Researcher: The target is a YbgC/FadM family acyl-CoA thioesterase from Succinivibrionaceae: MSKEFTIQVRVYYEDTDAGGIVYYANYLKFCERARSDFIRALGMSQTAMLQSGRGFVVAKMQARFRKPAKFEDLLTVSCQISRMRHVALSFQQEVRAEDGTVLFELSCDVAFIDLKTGELLPLPEDTTAKLKAYCNDEA

The starting design is a 65-residue minibinder: MDDDYYEMEISVELERDENGNWYWVIVIKWRYEDGDEIREKEKRFEVPLIPFEKLFEAIIKVLEE

Computed backbone of the complex, before any changes:
């Protein structure tokens, strides 16, 4: 497991149902932001990948809902790489309350593809090098 | 499995049929207390290939209704 990357998310009304409970699908959106911010922090450009017709798509996911997040919560969303493959990455992610309680967990496999054809593509060599360096940088 | 406690788990994965067509396999598990025990209910179903974003949101909306 790599060292974890984190972002913070404040829960707004738009994130919740009428009772102030975070809508289940929004946990996935928070986790996707964390993955995107992580990729950006490593110096990779998803805009450049998209402009060349390539990108990451979810191929497998396991989501565990432990406790609800609520309006006004300040959440920590974590992101760690658990496995790197020739054409895919595996992430482990958590959404935590301010006190460190894990509210939601995500295991997510993303595949690198040609967005027009759906063909699996090997990760670019510079992407692989950046990810390998990060995975070996144990904190 | 004390360190794996959760109320609901949703798993999705792409699979390929005999003809090479992709589809989604979805497994939903619910855990609840029944006296001193944790019990589990599970449901498995398949959905034709649609974008992941539409798949998961639709599943969650149905479960919340």
């Amino acid at each position: 497991m790599s060292k974890e990357f984190t972002i913070q998310v404040r829960v707004y009304y738009e994130d919740t149902d009428a009772g102030g409970i975070v809508y289940y699908a929004n946990y996935l959106k928070f986790c996707e932001r964390a993955r995107s911010d992580f990729i950006r922090a490593l110096g990779m450009s998803q805009t450049a990948m998209l402009q060349s017709g390539r990108g990451f798509v979810v191929a497998k996911m396991q989501a565990r809902f432990r406790k609800p997040a609520k309006f006004e919560d300040l959440l920590t969303v974590s992101c760690q790489i658990s496995r790197m493959r020739h054409v895919a990455l595996s992430f482990q992610q958590e959404v935590r309350a301010e006190d460190g309680t894990v509210l939601f967990e995500l295991s997510c496999d993303v595949a690198f593809i040609d967005l027009k054809t759906g063909e699996l593509l090997p990760l670019p060599e510079d992407t692989t090098a950046k990810l390998k360096a990060y995975c070996n940088d144990e904190a | 499995m004390d360190d794996d406690y959760y109320e609901m788990e949703i798993s999705v994965e792409l699979e390929r049929d005999e003809n090479g067509n992709w589809y989604w396999v979805i497994v939903i598990k619910w855990r609840y207390e029944d006296g001193d025990e944790i019990r589990e209910k599970e449901k498995r179903f398949e959905v034709p290939l649609i974008p992941f974003e539409k798949l998961f949101e639709a599943i969650i909306k149905v479960l919340e209704e």

Where does it sit?

Modeller: Its first strand pairs with the target strand from A59 to F65, its N-terminal loop meets target R64 and R66, and its helix rests on target Y24, L28, V58 and M61. All structures and binding effects here are computed, not measured. Each round alters the template, the best binder so far.

Researcher: Could D to V at position 3, Y to R at 5 and E to Y at 9 tighten the binder's hold?

Modeller: No, a looser hold is predicted. Binder Y9 hydrogen-bonds to target Q62 but lacks the charge for the old salt bridge with target R64. The loop's backbone bonds to target R66 disappear, as does binder E7's to target F65.

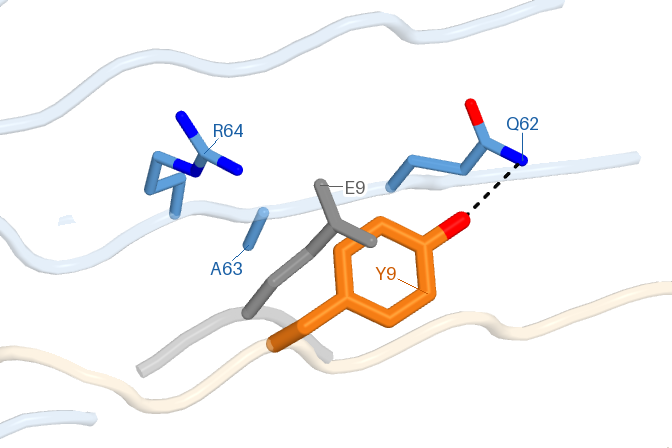
E to Y at binder position 9 near target Q62, A63 and R64, with the old side chain gray, the new orange and target residues blue. Only one of the repeated predictions is pictured each time, with dashes for its possible hydrogen bonds; the text goes by what most predictions agree on, which may be fewer bonds.

Researcher: Would Y to D at 6, I to L at 10 and F to E at 52 hurt its grip?

Modeller: Yes, modelled binding weakens, and the pose shifts. Binder D6 loses the ring's packing on target R64, and binder L10 leans on target A63 instead of F65. Binder E52 bridges to target R35 but approaches like-charged E32.

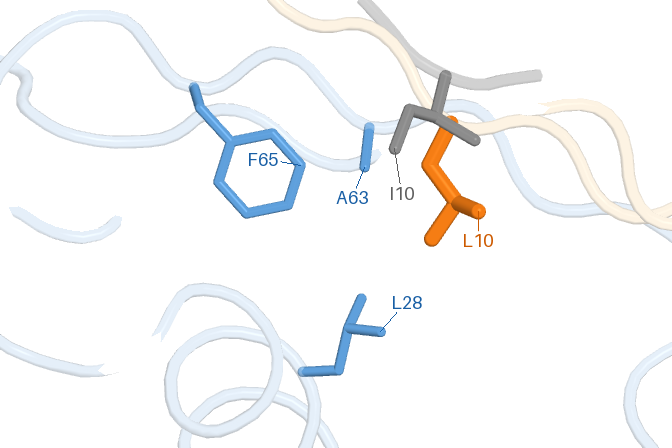
I to L at binder position 10, with target L28, A63 and F65.

Researcher: What would you anticipate from Y to F at 5, E to N at 9 and S to R at 11?

Modeller: A predicted decline. Neutral binder N9 touches target R64 without a salt bridge, and binder R11, like the serine, only grazes the target. Binder positions 5 and 7 lose their backbone bonds.

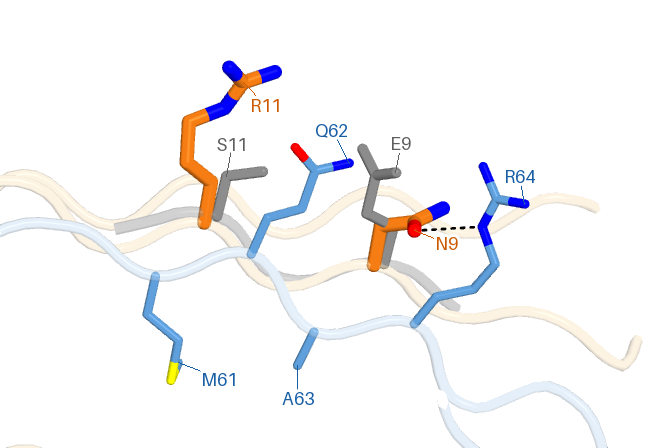
E to N at binder position 9 and S to R at 11, with target M61, Q62, A63 and R64.

Researcher: Should I prioritize I to P at 10, L to F at 14 and E to W at 64?

Modeller: No, predicted binding falls sharply, and no reliable pose emerges. Proline lacks the amide hydrogen used in strand pairing, so it may break binder position 10's link to target A63.

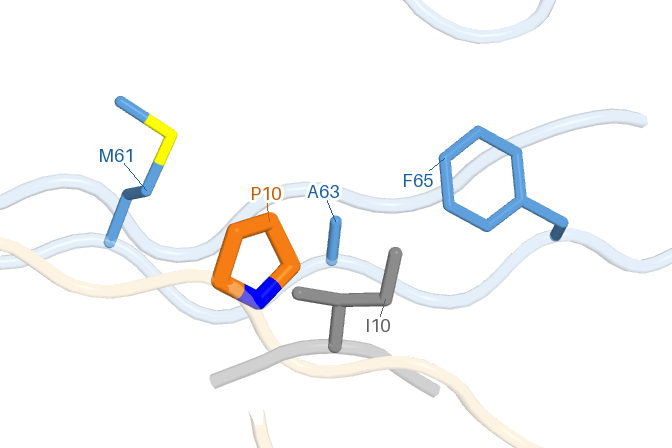
I to P at binder position 10, with target M61, A63 and F65.

Researcher: Could Y to I at 6, F to Y at 52 and K to Y at 61 give a tighter hold?

Modeller: No, a far looser one is expected. Binder Y6 and F52 normally lie against target R64 and V58 respectively, but the variant's placement is too uncertain for contacts to explain the drop.

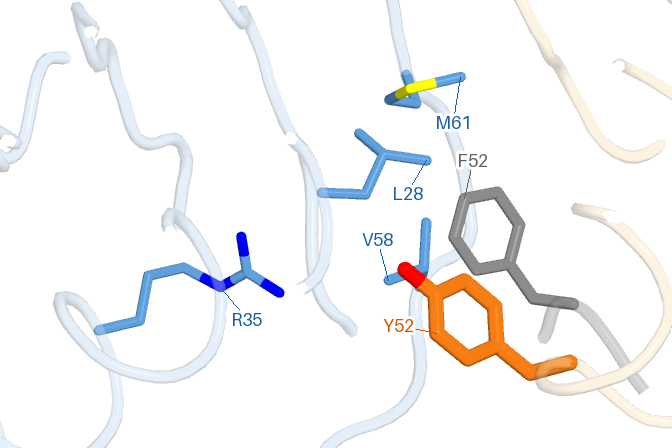
F to Y at binder position 52, overlaid on the earlier pose, with target L28, R35, V58 and M61.

Researcher: Would I to Q at 10, V to D at 12 and E to I at 64 harm the grip?

Modeller: Yes, severely in the prediction, leaving no trustworthy pose. Binder I10 and V12 normally cover target F65 and M61, and burying polar groups there, especially a charge, is probably costly.

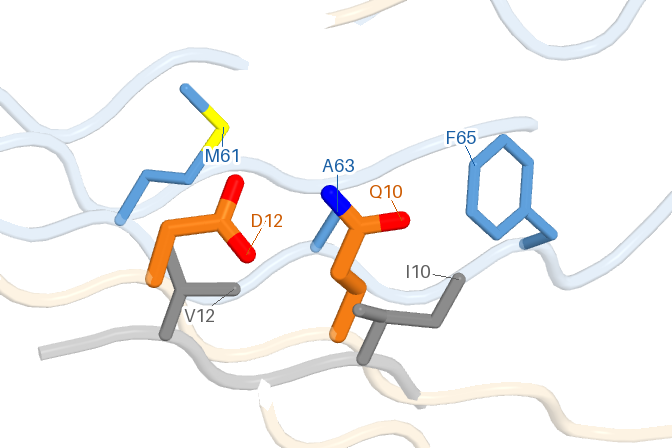
I to Q at binder position 10 and V to D at 12, with target M61, A63 and F65.

Researcher: If you tried D to H at 4, M to T at 8 and E to R at 64, what would you expect?

Modeller: A decline in computed binding. Binder T8 keeps methionine's contacts with target Y24 and F65, while binder R64 hardly reaches the target. Binder H4 gives up the salt bridge to target R64, and positions 5 to 7 lose contacts too, suggesting a loosened loop.

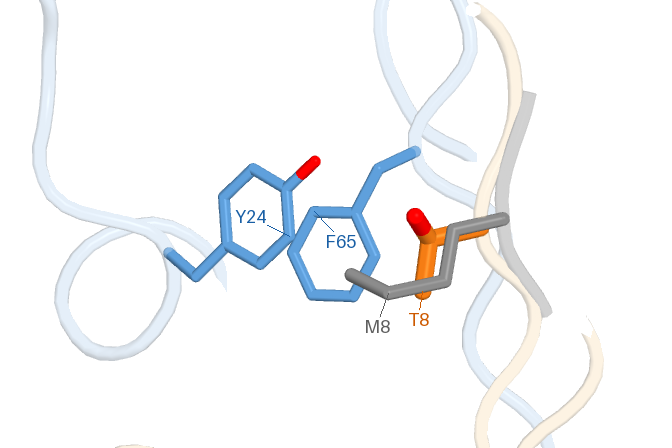
M to T at binder position 8, with target Y24 and F65.

Researcher: Should I prioritize S to K at 11, F to I at 56 and I to E at 60?

Modeller: Yes, predicted binding rises, and this becomes the template. Binder K11 reaches target Q62, and binder I56 keeps target L28 while adding K29. Binder E60 trades packing on target Y24 for A25 and a salt bridge with K29. That charge pairing plausibly helps, though no substitution is isolated.

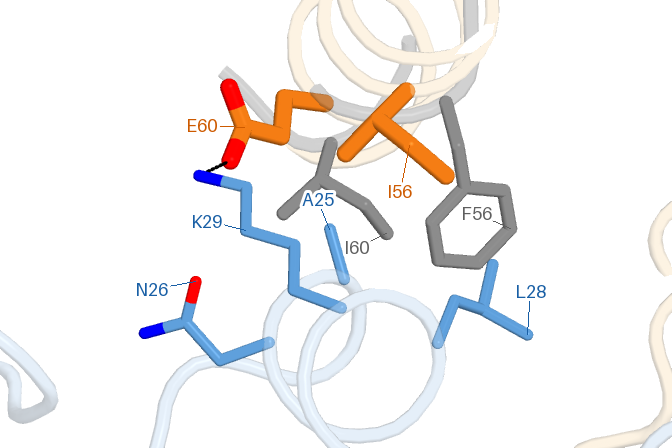
F to I at binder position 56 and I to E at 60, with the old binder overlaid on the new pose beside target A25, N26, L28 and K29.

Researcher: Could D to N at 2, M to V at 8 and F to E at 52 tighten the hold?

Modeller: No, the modelled hold loosens. Binder N2 stays off the target, V8 keeps methionine's partners, and E52 again sits by target R35 and E32. Binder E7 and E9 lose packing on target F65 and Q62, but packing grows elsewhere, so the cause is unclear.

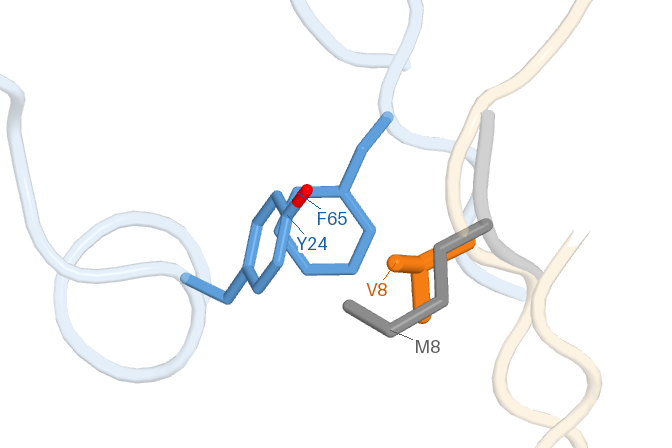
M to V at binder position 8, with target Y24 and F65.

Researcher: Would Y to F at 5, K to Y at 11 and L to T at 14 hurt the grip?

Modeller: Yes, weaker binding is predicted. Binder Y11 still rests on target Q62, and binder T14 adds a hydrogen bond to target A59's backbone. Binder F5 loses the bond to target R66, which may outweigh that gain.

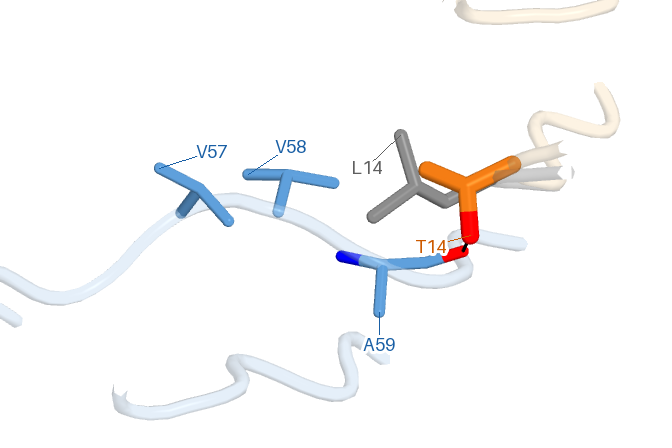
L to T at binder position 14, with target V57, V58 and A59.

Researcher: What do you anticipate from Y to D at 6, M to I at 8 and W to L at 22?

Modeller: A computed decline. Binder I8 preserves methionine's contacts, but D6 leaves target R64 and R66, and binder positions 5 and 7 lose their backbone bonds. Binder L22 lacks the indole NH that bonds to target G118's backbone.

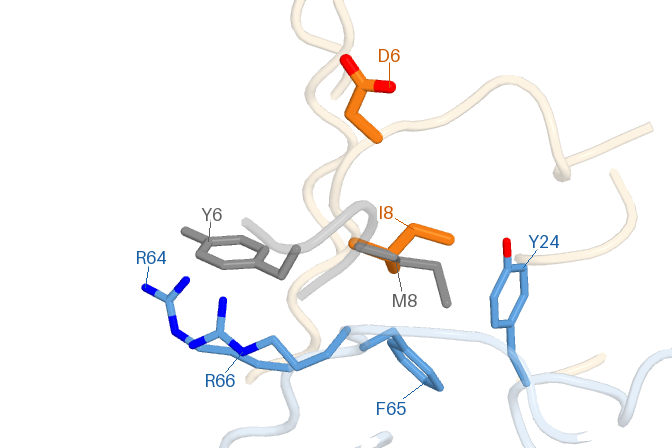
M to I at binder position 8 and Y to D at 6, with target Y24, R64, F65 and R66.

Researcher: Is D to R at 3, with Y to A at 5 and I to L at 10, worth prioritizing?

Modeller: No, expected binding falls steeply. Binder positions 3 and 5 both release target R66, perhaps partly because the new arginine repels it. Binder L10 stays paired with target A63 but stops packing on F65.

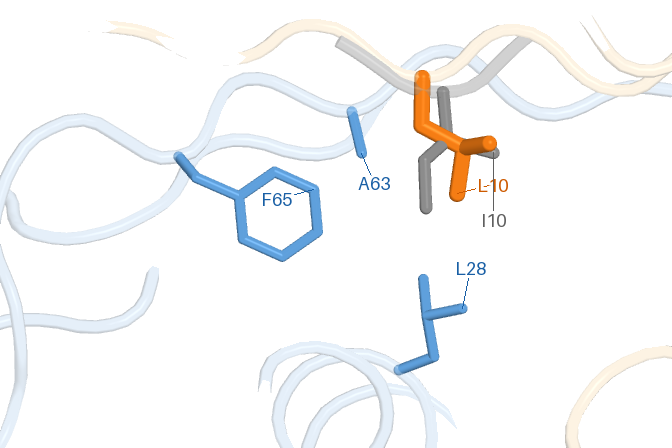
I to L at binder position 10, with target L28, A63 and F65.

Researcher: Could Y to A at 5, M to V at 8 and I to L at 10 strengthen the hold?

Modeller: No, it is predicted to loosen. Binder L10 contacts both target A63 and F65, but binder V8 loses target Y24. Binder A5 releases target R66 and the bond from binder E7 to target F65 goes, suggesting that the strand's end frays.

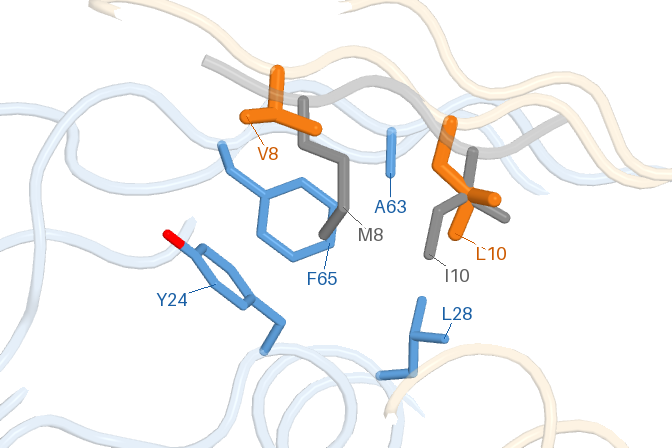
I to L at binder position 10 and M to V at 8, with target Y24, L28, A63 and F65.

Researcher: Would Y to E at 5, I to Q at 10 and I to N at 56 damage the grip?

Modeller: Yes, the modelled grip weakens. Binder E5 keeps the bond to target R66, but binder Q10 sets a polar amide against target F65, and binder N56 leaves target L28 and K29 for A25. Poorer hydrophobic packing is a likely reason.

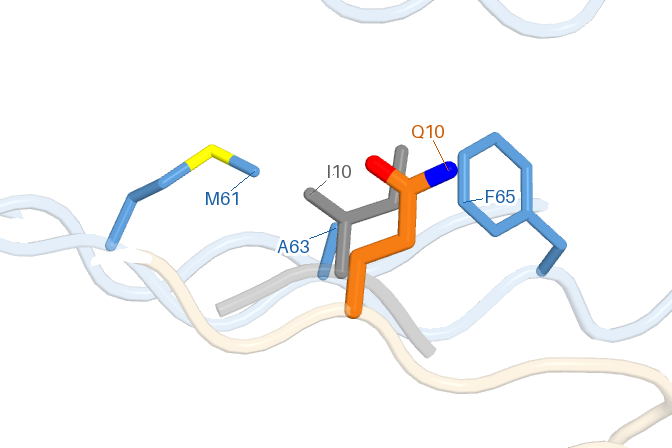
I to Q at binder position 10, with target M61, A63 and F65.

Researcher: If you tried Y to A at 5, Y to D at 6 and I to L at 10, what would follow?

Modeller: A predicted decline. Binder L10 matches isoleucine's contacts, so suspicion falls on the missing tyrosines, whose broad rings suit an arginine-rich surface. The loop largely lets go of target R64 and R66, and binder E7 unpairs from target F65.

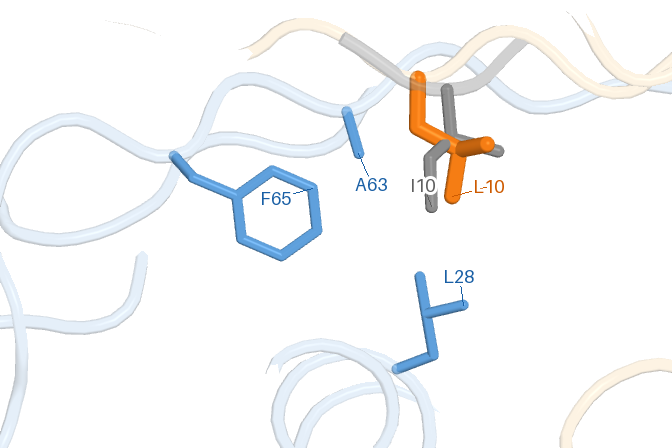
I to L at binder position 10, with target L28, A63 and F65.

Researcher: Should I prioritize E to M at 9, I to T at 10 and E to F at 60?

Modeller: No, computed binding drops heavily. Binder T10 trades target F65 for M61. Binder F60 packs widely, on target Y24, A25, L28 and F65, but this apparently cannot repay losing the salt bridges from binder positions 9 and 60 to target R64 and K29.

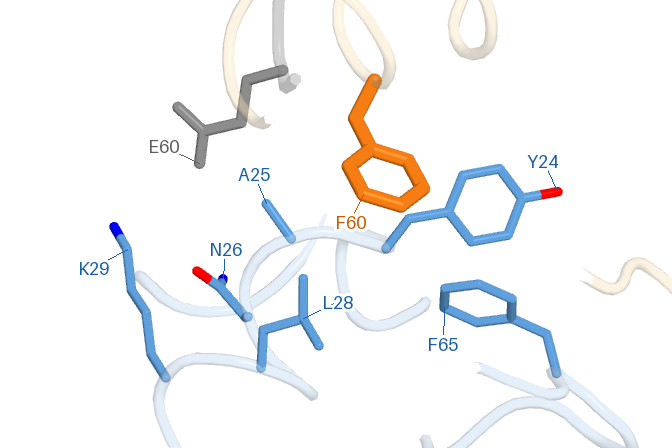
E to F at binder position 60, with target Y24, A25, N26, L28, K29 and F65.

Researcher: Could I to L at 10, W to Y at 24 and F to E at 52 give a tighter hold?

Modeller: Yes, a tighter hold is predicted, making this the template. Binder L10 packs on target L28 and A63 instead of F65. Binder Y24 keeps tryptophan's bond to target V58's backbone and adds packing there. Binder E52 bridges to target R35 despite nearby E32. Both L10 and E52 also appear in losing rounds, so their value may depend on context.

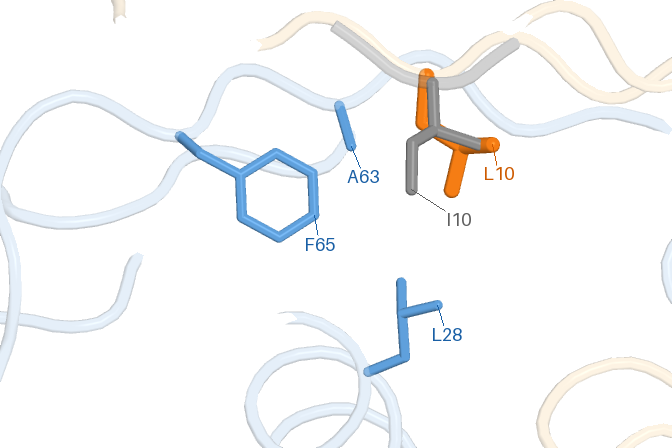
I to L at binder position 10, with target L28, A63 and F65.

Researcher: Which design is best overall?

Modeller: That template, predicted to bind far better than the start, with a confidently modelled interface. It carries binder L10, K11, Y24, E52, I56 and E60: MDDDYYEMELKVELERDENGNWYYVIVIKWRYEDGDEIREKEKRFEVPLIPEEKLIEAIEKVLEE

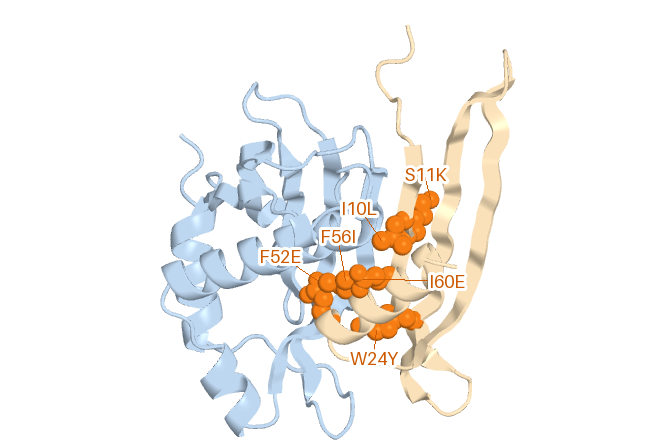
The final complex, with the target pale blue, the binder pale orange and side chains that differ from the start as orange spheres.

Researcher: What does this target want from a binder?

Modeller: The predictions favor a strand, binder positions 7 to 14, paired with target A59 to F65. They favor hydrophobic side chains at binder positions 8, 10, 12 and 56, covering target Y24, F65, A63, M61 and L28, and hydrogen-bonding aromatics at binder positions 22 and 24, by target G118 and V58. Acids at binder positions 4, 9 and 60 suit target R64, R66 and K29, while one at 52 can meet target R35.

They disfavor proline or polar residues at binder position 10, charge at 12, and replacing the tyrosines at 5 and 6. Since substitutions always come in threes, each single preference remains an inference.